The target is an ArsR family transcriptional regulator from Streptomyces: MAATPAADPAAEPAHPDVDRPHVDRLELVEVLAALGHPVRLEIVRRLASGSEAFCGEVVPDLPRSSVTHHLKTLYESGVITRRPAGRRLYLALRRDDLELRFPGLLALVLG

The starting antibody Fv, numbered sequentially along each chain: VH: QITLKESGPTLVKPTQTLTLTCTFSGFSLTEPNVGISWIRQPPGKALEWLASITSSDFKRYNPSLKSRLTVTKDTSKNQVVLTMTNMDPVDTATYYCAREYDYDLDYWGQGTLVTVSS VL: DIQMTQSPSSLSTSVGDRVTITCRASQDIDKYLAWYQQKPGKAPKLLIYDASSLQSGVASRFSGSGSGTDFTFTISSLQPEDVATYFCQQDNYIPYTFGQGTKLEIK

The two are predicted to dock like this:
């Protein structure tokens, strides 16, 4: 789906992700390192085309274990959020946070 | 209530093309993270995964059969179609469609037996 | 392709007994293994996903454990309605492959 379930206005707001890095703790070198991989760039590009996506839709040809590793790297660097909803895991680009912290970075990377 | 049903021919001659339609209700391929998988089971043998298609139109194929398989969807009709070319008697099996939810096949159709013989 | 080997191929036991079925993958599949129940003439039913997570609506006597290559499926107290064939399936690597099944009967 090009549009994610985040378009459901009746859904409860995503609960704060207690493990994600706060925006003022994002480090440029860690963000760049996370973006410095072809698979992770593809994940970011797919997330940039929508508001939220399910993890199975972002890198469909890789083993699930490999996708989990890449998503962890992107999450821990502060590039994406992860929102559990039942057994689904929804992913979104931390677009506003990255633009606030590193203006113009996403535009340059997605270019 | 989620239901799926397979439809198509039950007898096919060798070399012919098989076309099966999965018609489902209780969910839509407009929903995120949902797909349809096709699986077959030859009589007395293990299940074999064939192909899948997701709501975002991502398609996966069993590599051993990829040259013979095509999967497509019609979201407005709640249908997914599997086409398998060059049928052979070893392809005789019960064919199932199933809803794929986070890689798992949580709802299955009743299956349709397809016999390939002259 | 990942080969999935189940043991035993068949099992006959009594109502109330604990049942254990194992599944071995030919290479590491992390936790990405599902267990299905299939009764004669019926489609498979998902019981366990991600090795140990119980599918909604499935009785709590069913459980799963394991990771990597060795996985176990357990019925804590066998019921008459549990007579079926049970299959494991790995869904880490394409093609997603199934075990050959374990036929469970009551004595």
């Amino acid at each position: 789906m090009a549009a994610t379930p985040a378009a459901d206005p009746a859904a409860e707001p995503a609960h704060p992700d207690v493990d994600r890095p706060h925006v003022d703790r994002l480090e440029l070198v860690e963000v760049l390192a996370a973006l410095g991989h072809p698979v992770r760039l593809e994940i970011v590009r797919r997330l940039a085309s929508g508001s939220e996506a399910f993890c199975g839709e972002v890198v469909p040809d890789l083993p699930r274990s490999s996708v989990t590793h890449h998503l962890k790297t992107l999450y821990e660097s502060g590039v994406i959020t992860r929102r559990p909803a039942g057994r689904r895991l929804y992913l979104a680009l931390r677009r506003d946070d990255l633009e606030l912290r590193f203006p113009g970075l996403l535009a340059l990377v997605l270019g | 209530q989620i239901t799926l049903k397979e439809s198509g021919p039950t007898l096919v001659k060798p070399t012919q093309t098989l076309t099966l339609t999965c018609t489902f209700s209780g969910f839509s391929l407009t929903e995120p993270n949902v797909g349809i998988s096709w699986i077959r089971q030859p009589p007395g043998k293990a299940l074999e995964w064939l192909a899948s298609i997701t709501s975002s139109d991502f398609k996966r194929y069993n590599p051993s059969l990829k040259s013979r398989l095509t999967v497509t969807k019609d979201t407005s009709k709640n249908q997914v179609v599997l086409t398998m070319t060059n049928m052979d008697p070893v392809d005789t099996a019960t064919y199932y469609c199933a809803r794929e939810y986070d890689y798992d096949l949580d709802y299955w159709g009743q299956g349709t037996l397809v016999t390939v013989s002259s | 392709d990942i080969q999935m080997t189940q043991s035993p191929s068949s099992l006959s036991t009594s109502v109330g007994d604990r049942v254990t079925i194992t599944c071995r993958a030919s290479q590491d599949i992390d936790k990405y293994l599902a267990w299905y129940q299939q009764k004669p003439g019926k489609a498979p039913k998902l019981l366990i996903y991600d090795a140990s997570s119980l599918q909604s609506g499935v009785a709590s006597r069913f459980s799963g454990s394991g990771s990597g290559t060795d996985f176990t499926f357990t019925i804590s107290s066998l019921q008459p309605e549990d007579v079926a064939t049970y299959f494991c399936q790995q869904d880490n690597y394409i093609p997603y492959t199934f075990g050959q099944g374990t036929k469970l009967e009551i004595k």

All structures and binding effects here are computed, not measured.

## Variant 1

What do light-chain Y to F at position 32, D to N at 91 and N to V at 92 do to affinity?

Prediction: They lower it sharply.

In the starting baseline, light-chain Y32 hydrogen-bonds to target T68, light-chain D91 forms a salt bridge with target R64, and light-chain N92 hydrogen-bonds to target R64 and S65. The variant cannot be placed reliably, so lost polar bonding is only a plausible explanation.

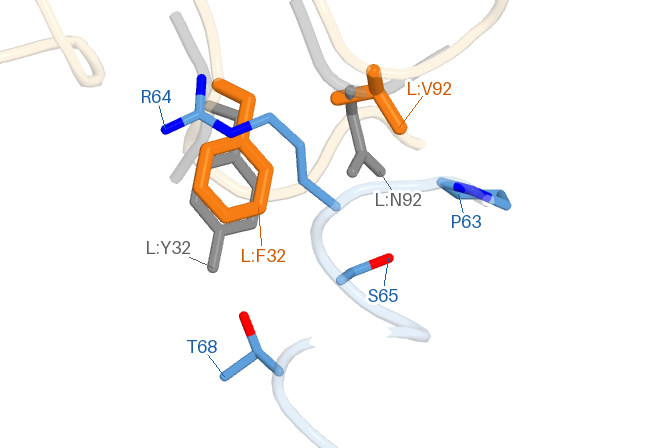
Light-chain N to V at 92 and Y to F at 32 (old gray, new orange), with target P63, R64, S65 and T68 (blue). Dashes in these pictures mark polar contacts in a single prediction; the description keeps to bonds found in a majority of the models.

## Variant 2

Are heavy-chain F to V at position 58 and light-chain D to T at 91 likely to make the binder stickier?

Prediction: Yes, likely stickier. This becomes the baseline.

Valine still rests against target P60, while threonine replaces the salt bridge to target R64 with a hydrogen bond. Heavy-chain D102 gains a backbone hydrogen bond to target R87. Neither the ring nor the charge seems essential, though either substitution could explain the gain.

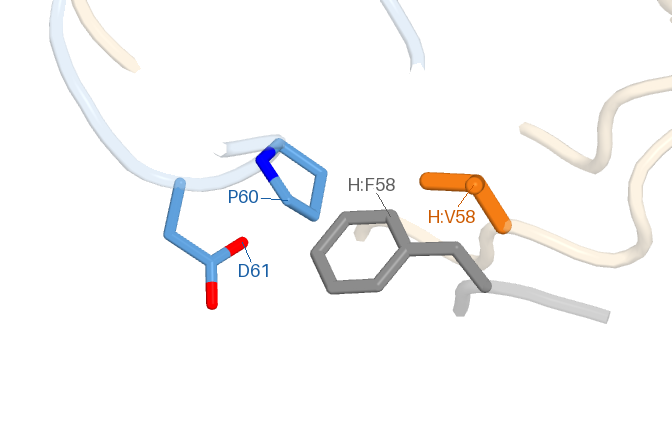
Heavy-chain F to V at 58, with target P60 and D61.

## Variant 3

Would you estimate that heavy-chain P to L at position 32, with light-chain L to V at 33, strengthens, weakens or preserves binding?

Prediction: Weakens, by this estimate.

Leucine meets target F54 but gives up proline's contacts with target R88 and Y90. Heavy-chain N33 also leaves that arginine, suggesting a disturbed loop. Light-chain 33 has no stable contact either way.

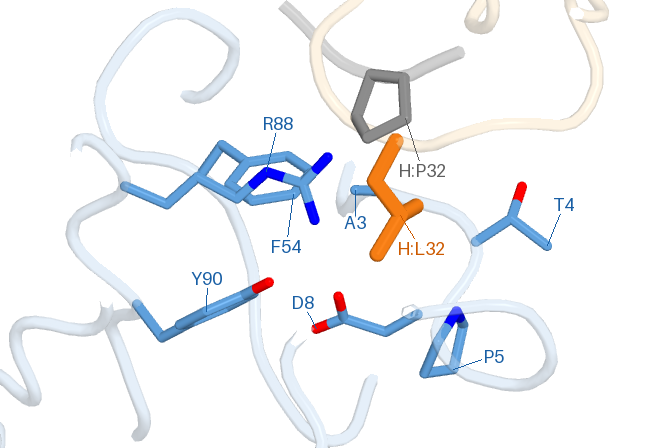
Heavy-chain P to L at 32, with target residues including F54, R88 and Y90.

## Variant 4

What happens to affinity with heavy-chain V to I at position 34, plus light-chain Y to L at 32 and Y to Q at 49?

Prediction: It falls.

Leucine keeps target R64 but loses S65 and T68, glutamine loses target R87, and isoleucine loses a faint touch on target R88. Light-chain D50's salt bridge to target R64 also goes. The tyrosines' broad rings may supply reach that the replacements lack.

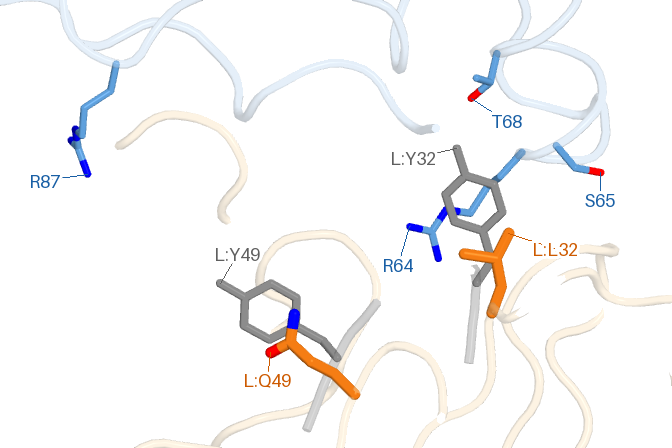
Light-chain Y to L at 32 and Y to Q at 49, with target R64, S65, T68 and R87.

## Variant 5

Is the binder likely stickier with heavy-chain P to L at position 32 and light-chain D to S at 30?

Prediction: No, likely less sticky.

Leucine keeps the backbone hydrogen bond to target R88, but not proline's packing against target R88 and Y90. Serine only grazes target S65, where aspartate sits closely. Looser packing at either site may be responsible.

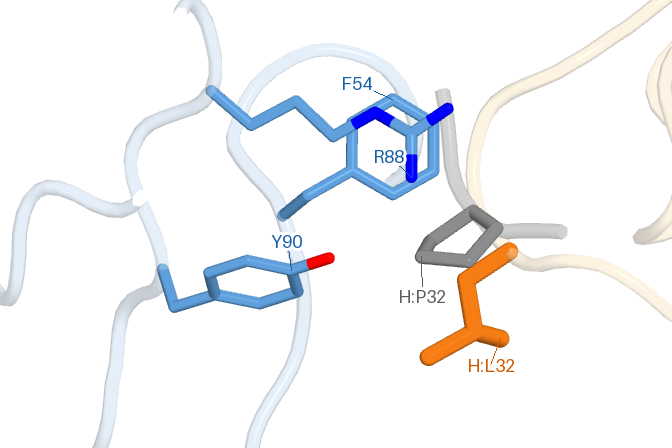
Heavy-chain P to L at 32, with target F54, R88 and Y90.

## Variant 6

What is your best estimate for binding after heavy-chain D to G at position 104 and light-chain Y to N at 32?

Prediction: Much weaker.

Glycine removes a salt bridge to target R87. Asparagine hydrogen-bonds to target R64 but abandons S65 and T68, so two separate anchors probably suffer together.

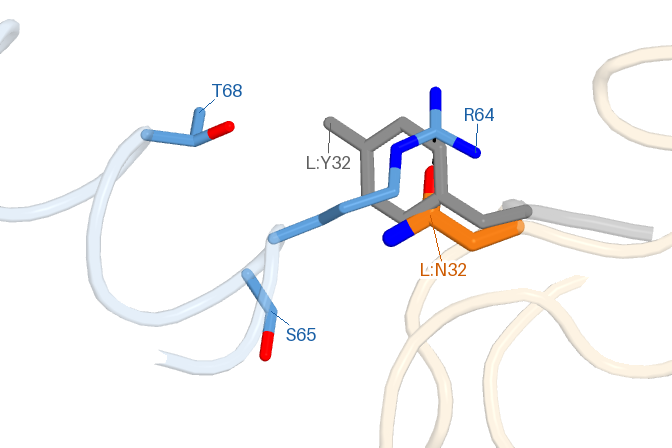
Light-chain Y to N at 32, with target R64, S65 and T68.

## Variant 7

Can you tell me what heavy-chain Y to D at position 103 and light-chain D to G at 50 do to affinity?

Prediction: They lower it.

The new aspartate forms a salt bridge with target R64, while glycine removes an existing one. Relocating the charge apparently fails to repay the loss of a ring and the original bridge.

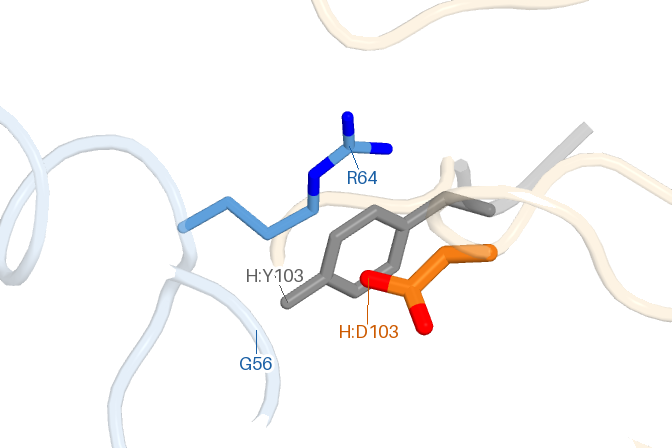
Heavy-chain Y to D at 103, with target G56 and R64.

## Variant 8

Do light-chain D to Y at position 30 and Y to T at 32 make a stickier binder?

Prediction: No, likely far less sticky.

The new tyrosine maintains contact with target S65, but threonine holds only target R64, losing S65 and T68, and the binder shifts. A nearby ring seems no replacement for one at light-chain 32.

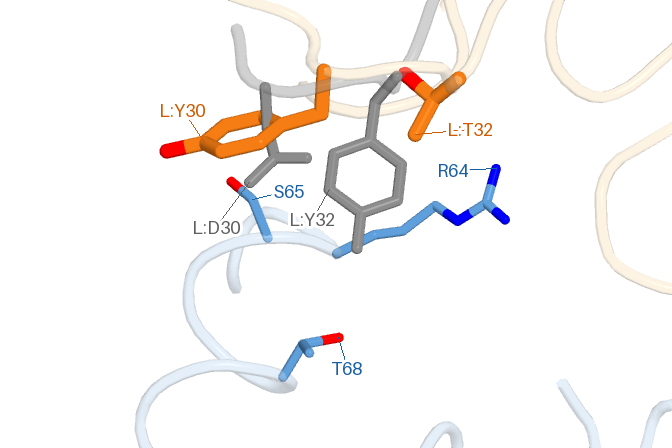
Light-chain Y to T at 32 and D to Y at 30, with target R64, S65 and T68.

## Variant 9

Is binding strengthened, weakened or preserved by heavy-chain P to E at position 32, plus light-chain T to Y at 91 and I to S at 94?

Prediction: Weakened, by this estimate.

Glutamate retains target Y90 but loses R88. Tyrosine, perhaps too bulky, drops threonine's hydrogen bond to target R64, and serine loses glancing contacts with target P60 and D61. New backbone hydrogen bonds form elsewhere, but heavy-chain D102's salt bridge to target R87 disappears.

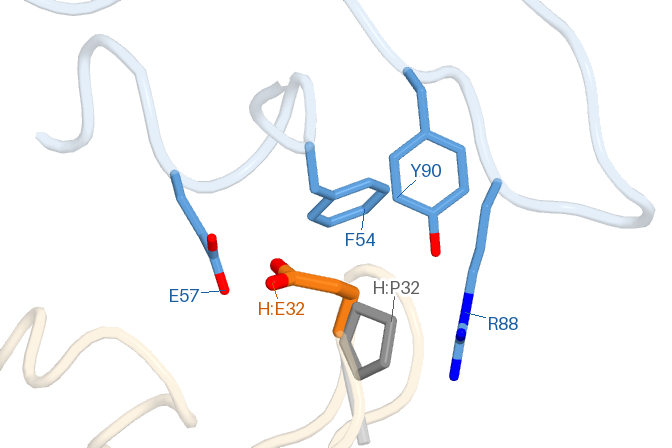
Heavy-chain P to E at 32, with target F54, E57, R88 and Y90.

## Variant 10

How does affinity respond to heavy-chain N to G at position 33 and Y to D at 101?

Prediction: It rises. Both substitutions join the baseline.

Where tyrosine simply lies against target R87 and R88, aspartate forms salt bridges with both. Glycine surrenders most of asparagine's packing against target F54 and R88, but may make room for heavy-chain E31's new salt bridge to that arginine. Charge pairing plausibly drives the joint gain.

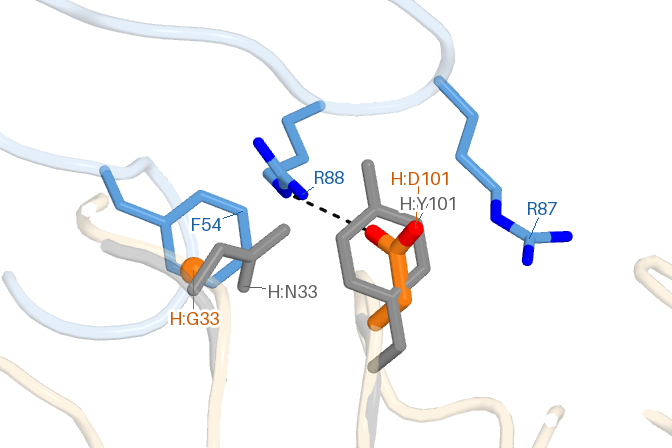
Heavy-chain Y to D at 101 and N to G at 33, with target F54, R87 and R88.

## Variant 11

Should heavy-chain R to M at position 60 and D to Q at 101 make the binder stickier?

Prediction: No, likely less sticky.

Methionine still touches target P60 but cannot reproduce arginine's hydrogen bonds to the target backbone at G56 and P60. Neutral glutamine trades the salt bridges with target R87 and R88 for a hydrogen bond to the latter. Both losses may contribute.

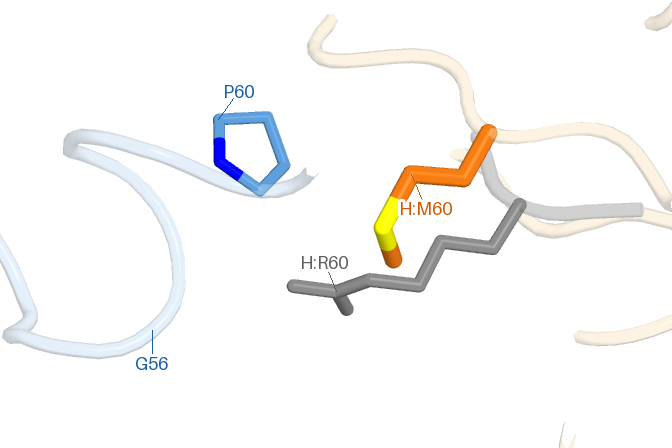
Heavy-chain R to M at 60, with target G56 and P60.

## Variant 12

What do heavy-chain G to M at position 33 and light-chain Q to Y at 55 do to affinity?

Prediction: They lower it.

Methionine adds packing against target F54, G56 and E57, yet heavy-chain E31 loses its bridge to target R88. Tyrosine forfeits glutamine's hydrogen bond to target R87. The extra packing seems worth less than these polar links.

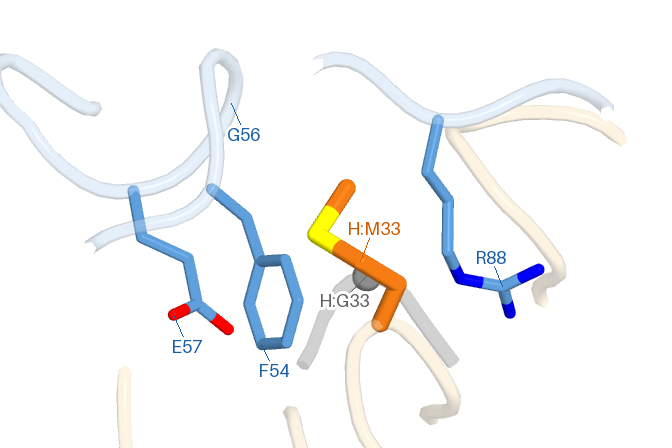
Heavy-chain G to M at 33, with target F54, G56, E57 and R88.

## Variant 13

Would light-chain Y to E at position 32 and N to M at 92 make the binder stickier?

Prediction: No, likely far less sticky.

In the baseline, these residues together hold target R64, S65 and T68. Glutamate lacks the ring and methionine the hydrogen-bonding amide, but without a dependable model of this complex, the new contacts are unknown.

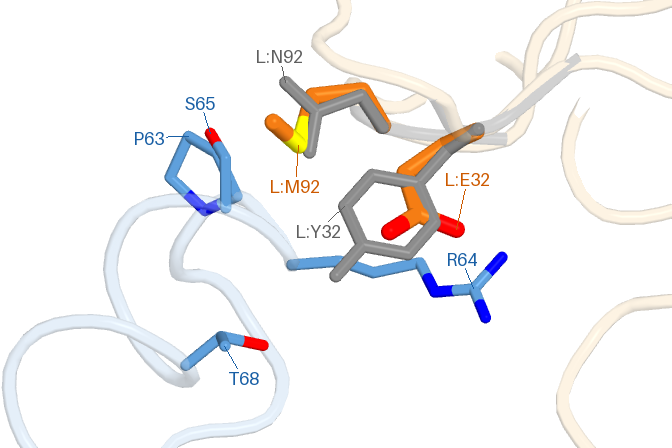
Light-chain N to M at 92 and Y to E at 32, overlaid on the baseline pose, with target P63, R64, S65 and T68.

## Variant 14

Do heavy-chain Y to I at position 103, plus light-chain Y to F at 32 and T to N at 91, strengthen, weaken or preserve binding?

Prediction: They roughly preserve it. The baseline stays.

Isoleucine loses target G56 but keeps R64, to which asparagine also hydrogen-bonds. Phenylalanine retains packing against target R64 and S65 without the bond to T68, suggesting that the ring matters more than the hydroxyl.

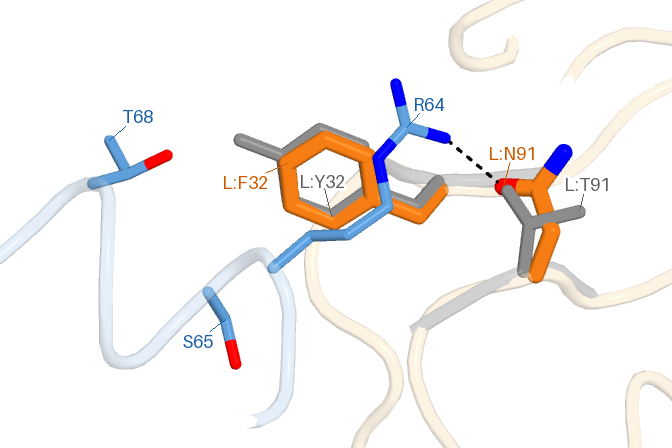
Light-chain Y to F at 32 and T to N at 91, with the baseline overlaid on the new pose beside target R64, S65 and T68.

## Variant 15

What happens to affinity with heavy-chain G to H at position 33 and light-chain N to Q at 92?

Prediction: It falls.

Glutamine keeps asparagine's hydrogen bonds and adds contact with target P63. Histidine bonds to target R88 and Y90, but salt bridges vanish from heavy-chain E31 to target R88 and from heavy-chain D101 to target R87. Bulk at heavy-chain 33 again seems to disrupt charge pairing.

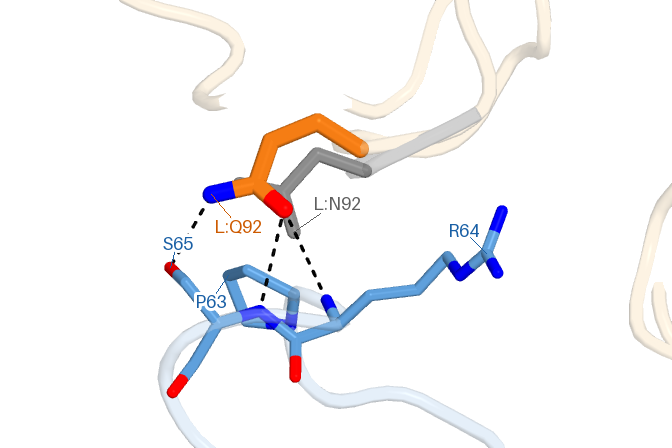
Light-chain N to Q at 92, with target P63, R64 and S65.

## Variant 16

Is the binder likely stickier with heavy-chain P to L at position 32 and D to G at 102, plus light-chain S to T at 53?

Prediction: Yes, likely stickier. This becomes the baseline.

Leucine keeps proline's contacts with target Y90, adding packing against target E52 and a backbone hydrogen bond to target R88. Glycine sheds most of aspartate's packing against target F54, R87 and R88, while heavy-chain T54 and V58 engage target E57. Light-chain 53 still has no lasting contact. Leucine also appears in variants 3 and 5, both predicted weaker, so its fit probably depends on its neighbours.

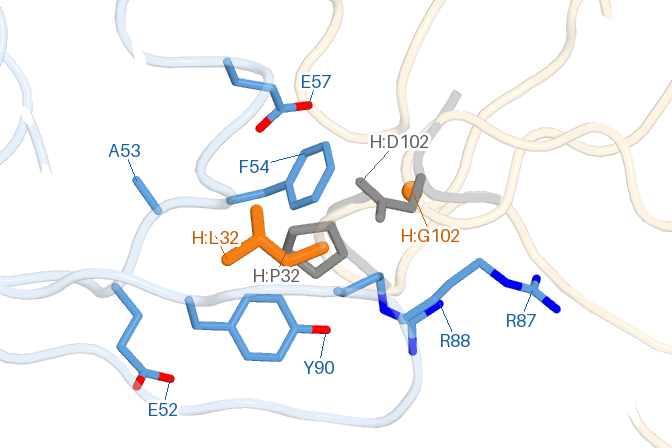
Heavy-chain P to L at 32 and D to G at 102, with target residues including E52, F54, R88 and Y90.

## What the predictions favor

Variant 16 is the best design, predicted to bind far better than the start, and also carries the substitutions of variants 2 and 10: VH: QITLKESGPTLVKPTQTLTLTCTFSGFSLTELGVGISWIRQPPGKALEWLASITSSDVKRYNPSLKSRLTVTKDTSKNQVVLTMTNMDPVDTATYYCAREDGYDLDYWGQGTLVTVSS VL: DIQMTQSPSSLSTSVGDRVTITCRASQDIDKYLAWYQQKPGKAPKLLIYDASTLQSGVASRFSGSGSGTDFTFTISSLQPEDVATYFCQQTNYIPYTFGQGTKLEIK

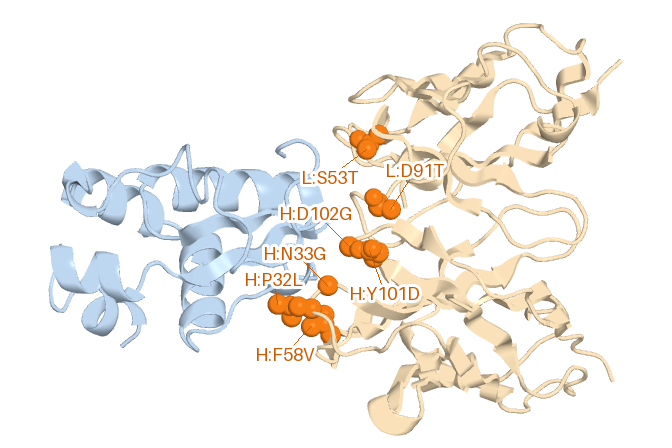
The final complex, with the target pale blue, the binder pale orange and side chains differing from the start as orange spheres.

The predictions favor acids around target R87 and R88, notably heavy-chain E31, D101 and D106. Glycine suits heavy-chain 33, and leucine fits heavy-chain 32 in the design with glycines at 33 and 102. Heavy-chain T54 and S56 offer hydroxyls to target E57, while heavy-chain V58 packs against target P60 and heavy-chain R60 bonds to the nearby backbone.

Around target R64 and S65, they favor a light chain with an aromatic ring at 32, an acid at 50, a compact polar residue at 91 and an amide at 92.

They discourage losing that ring, adding bulk at heavy-chain 33 or light-chain 91, and neutralizing heavy-chain 101 or 104. Because every variant combines substitutions, each single-position preference remains an inference.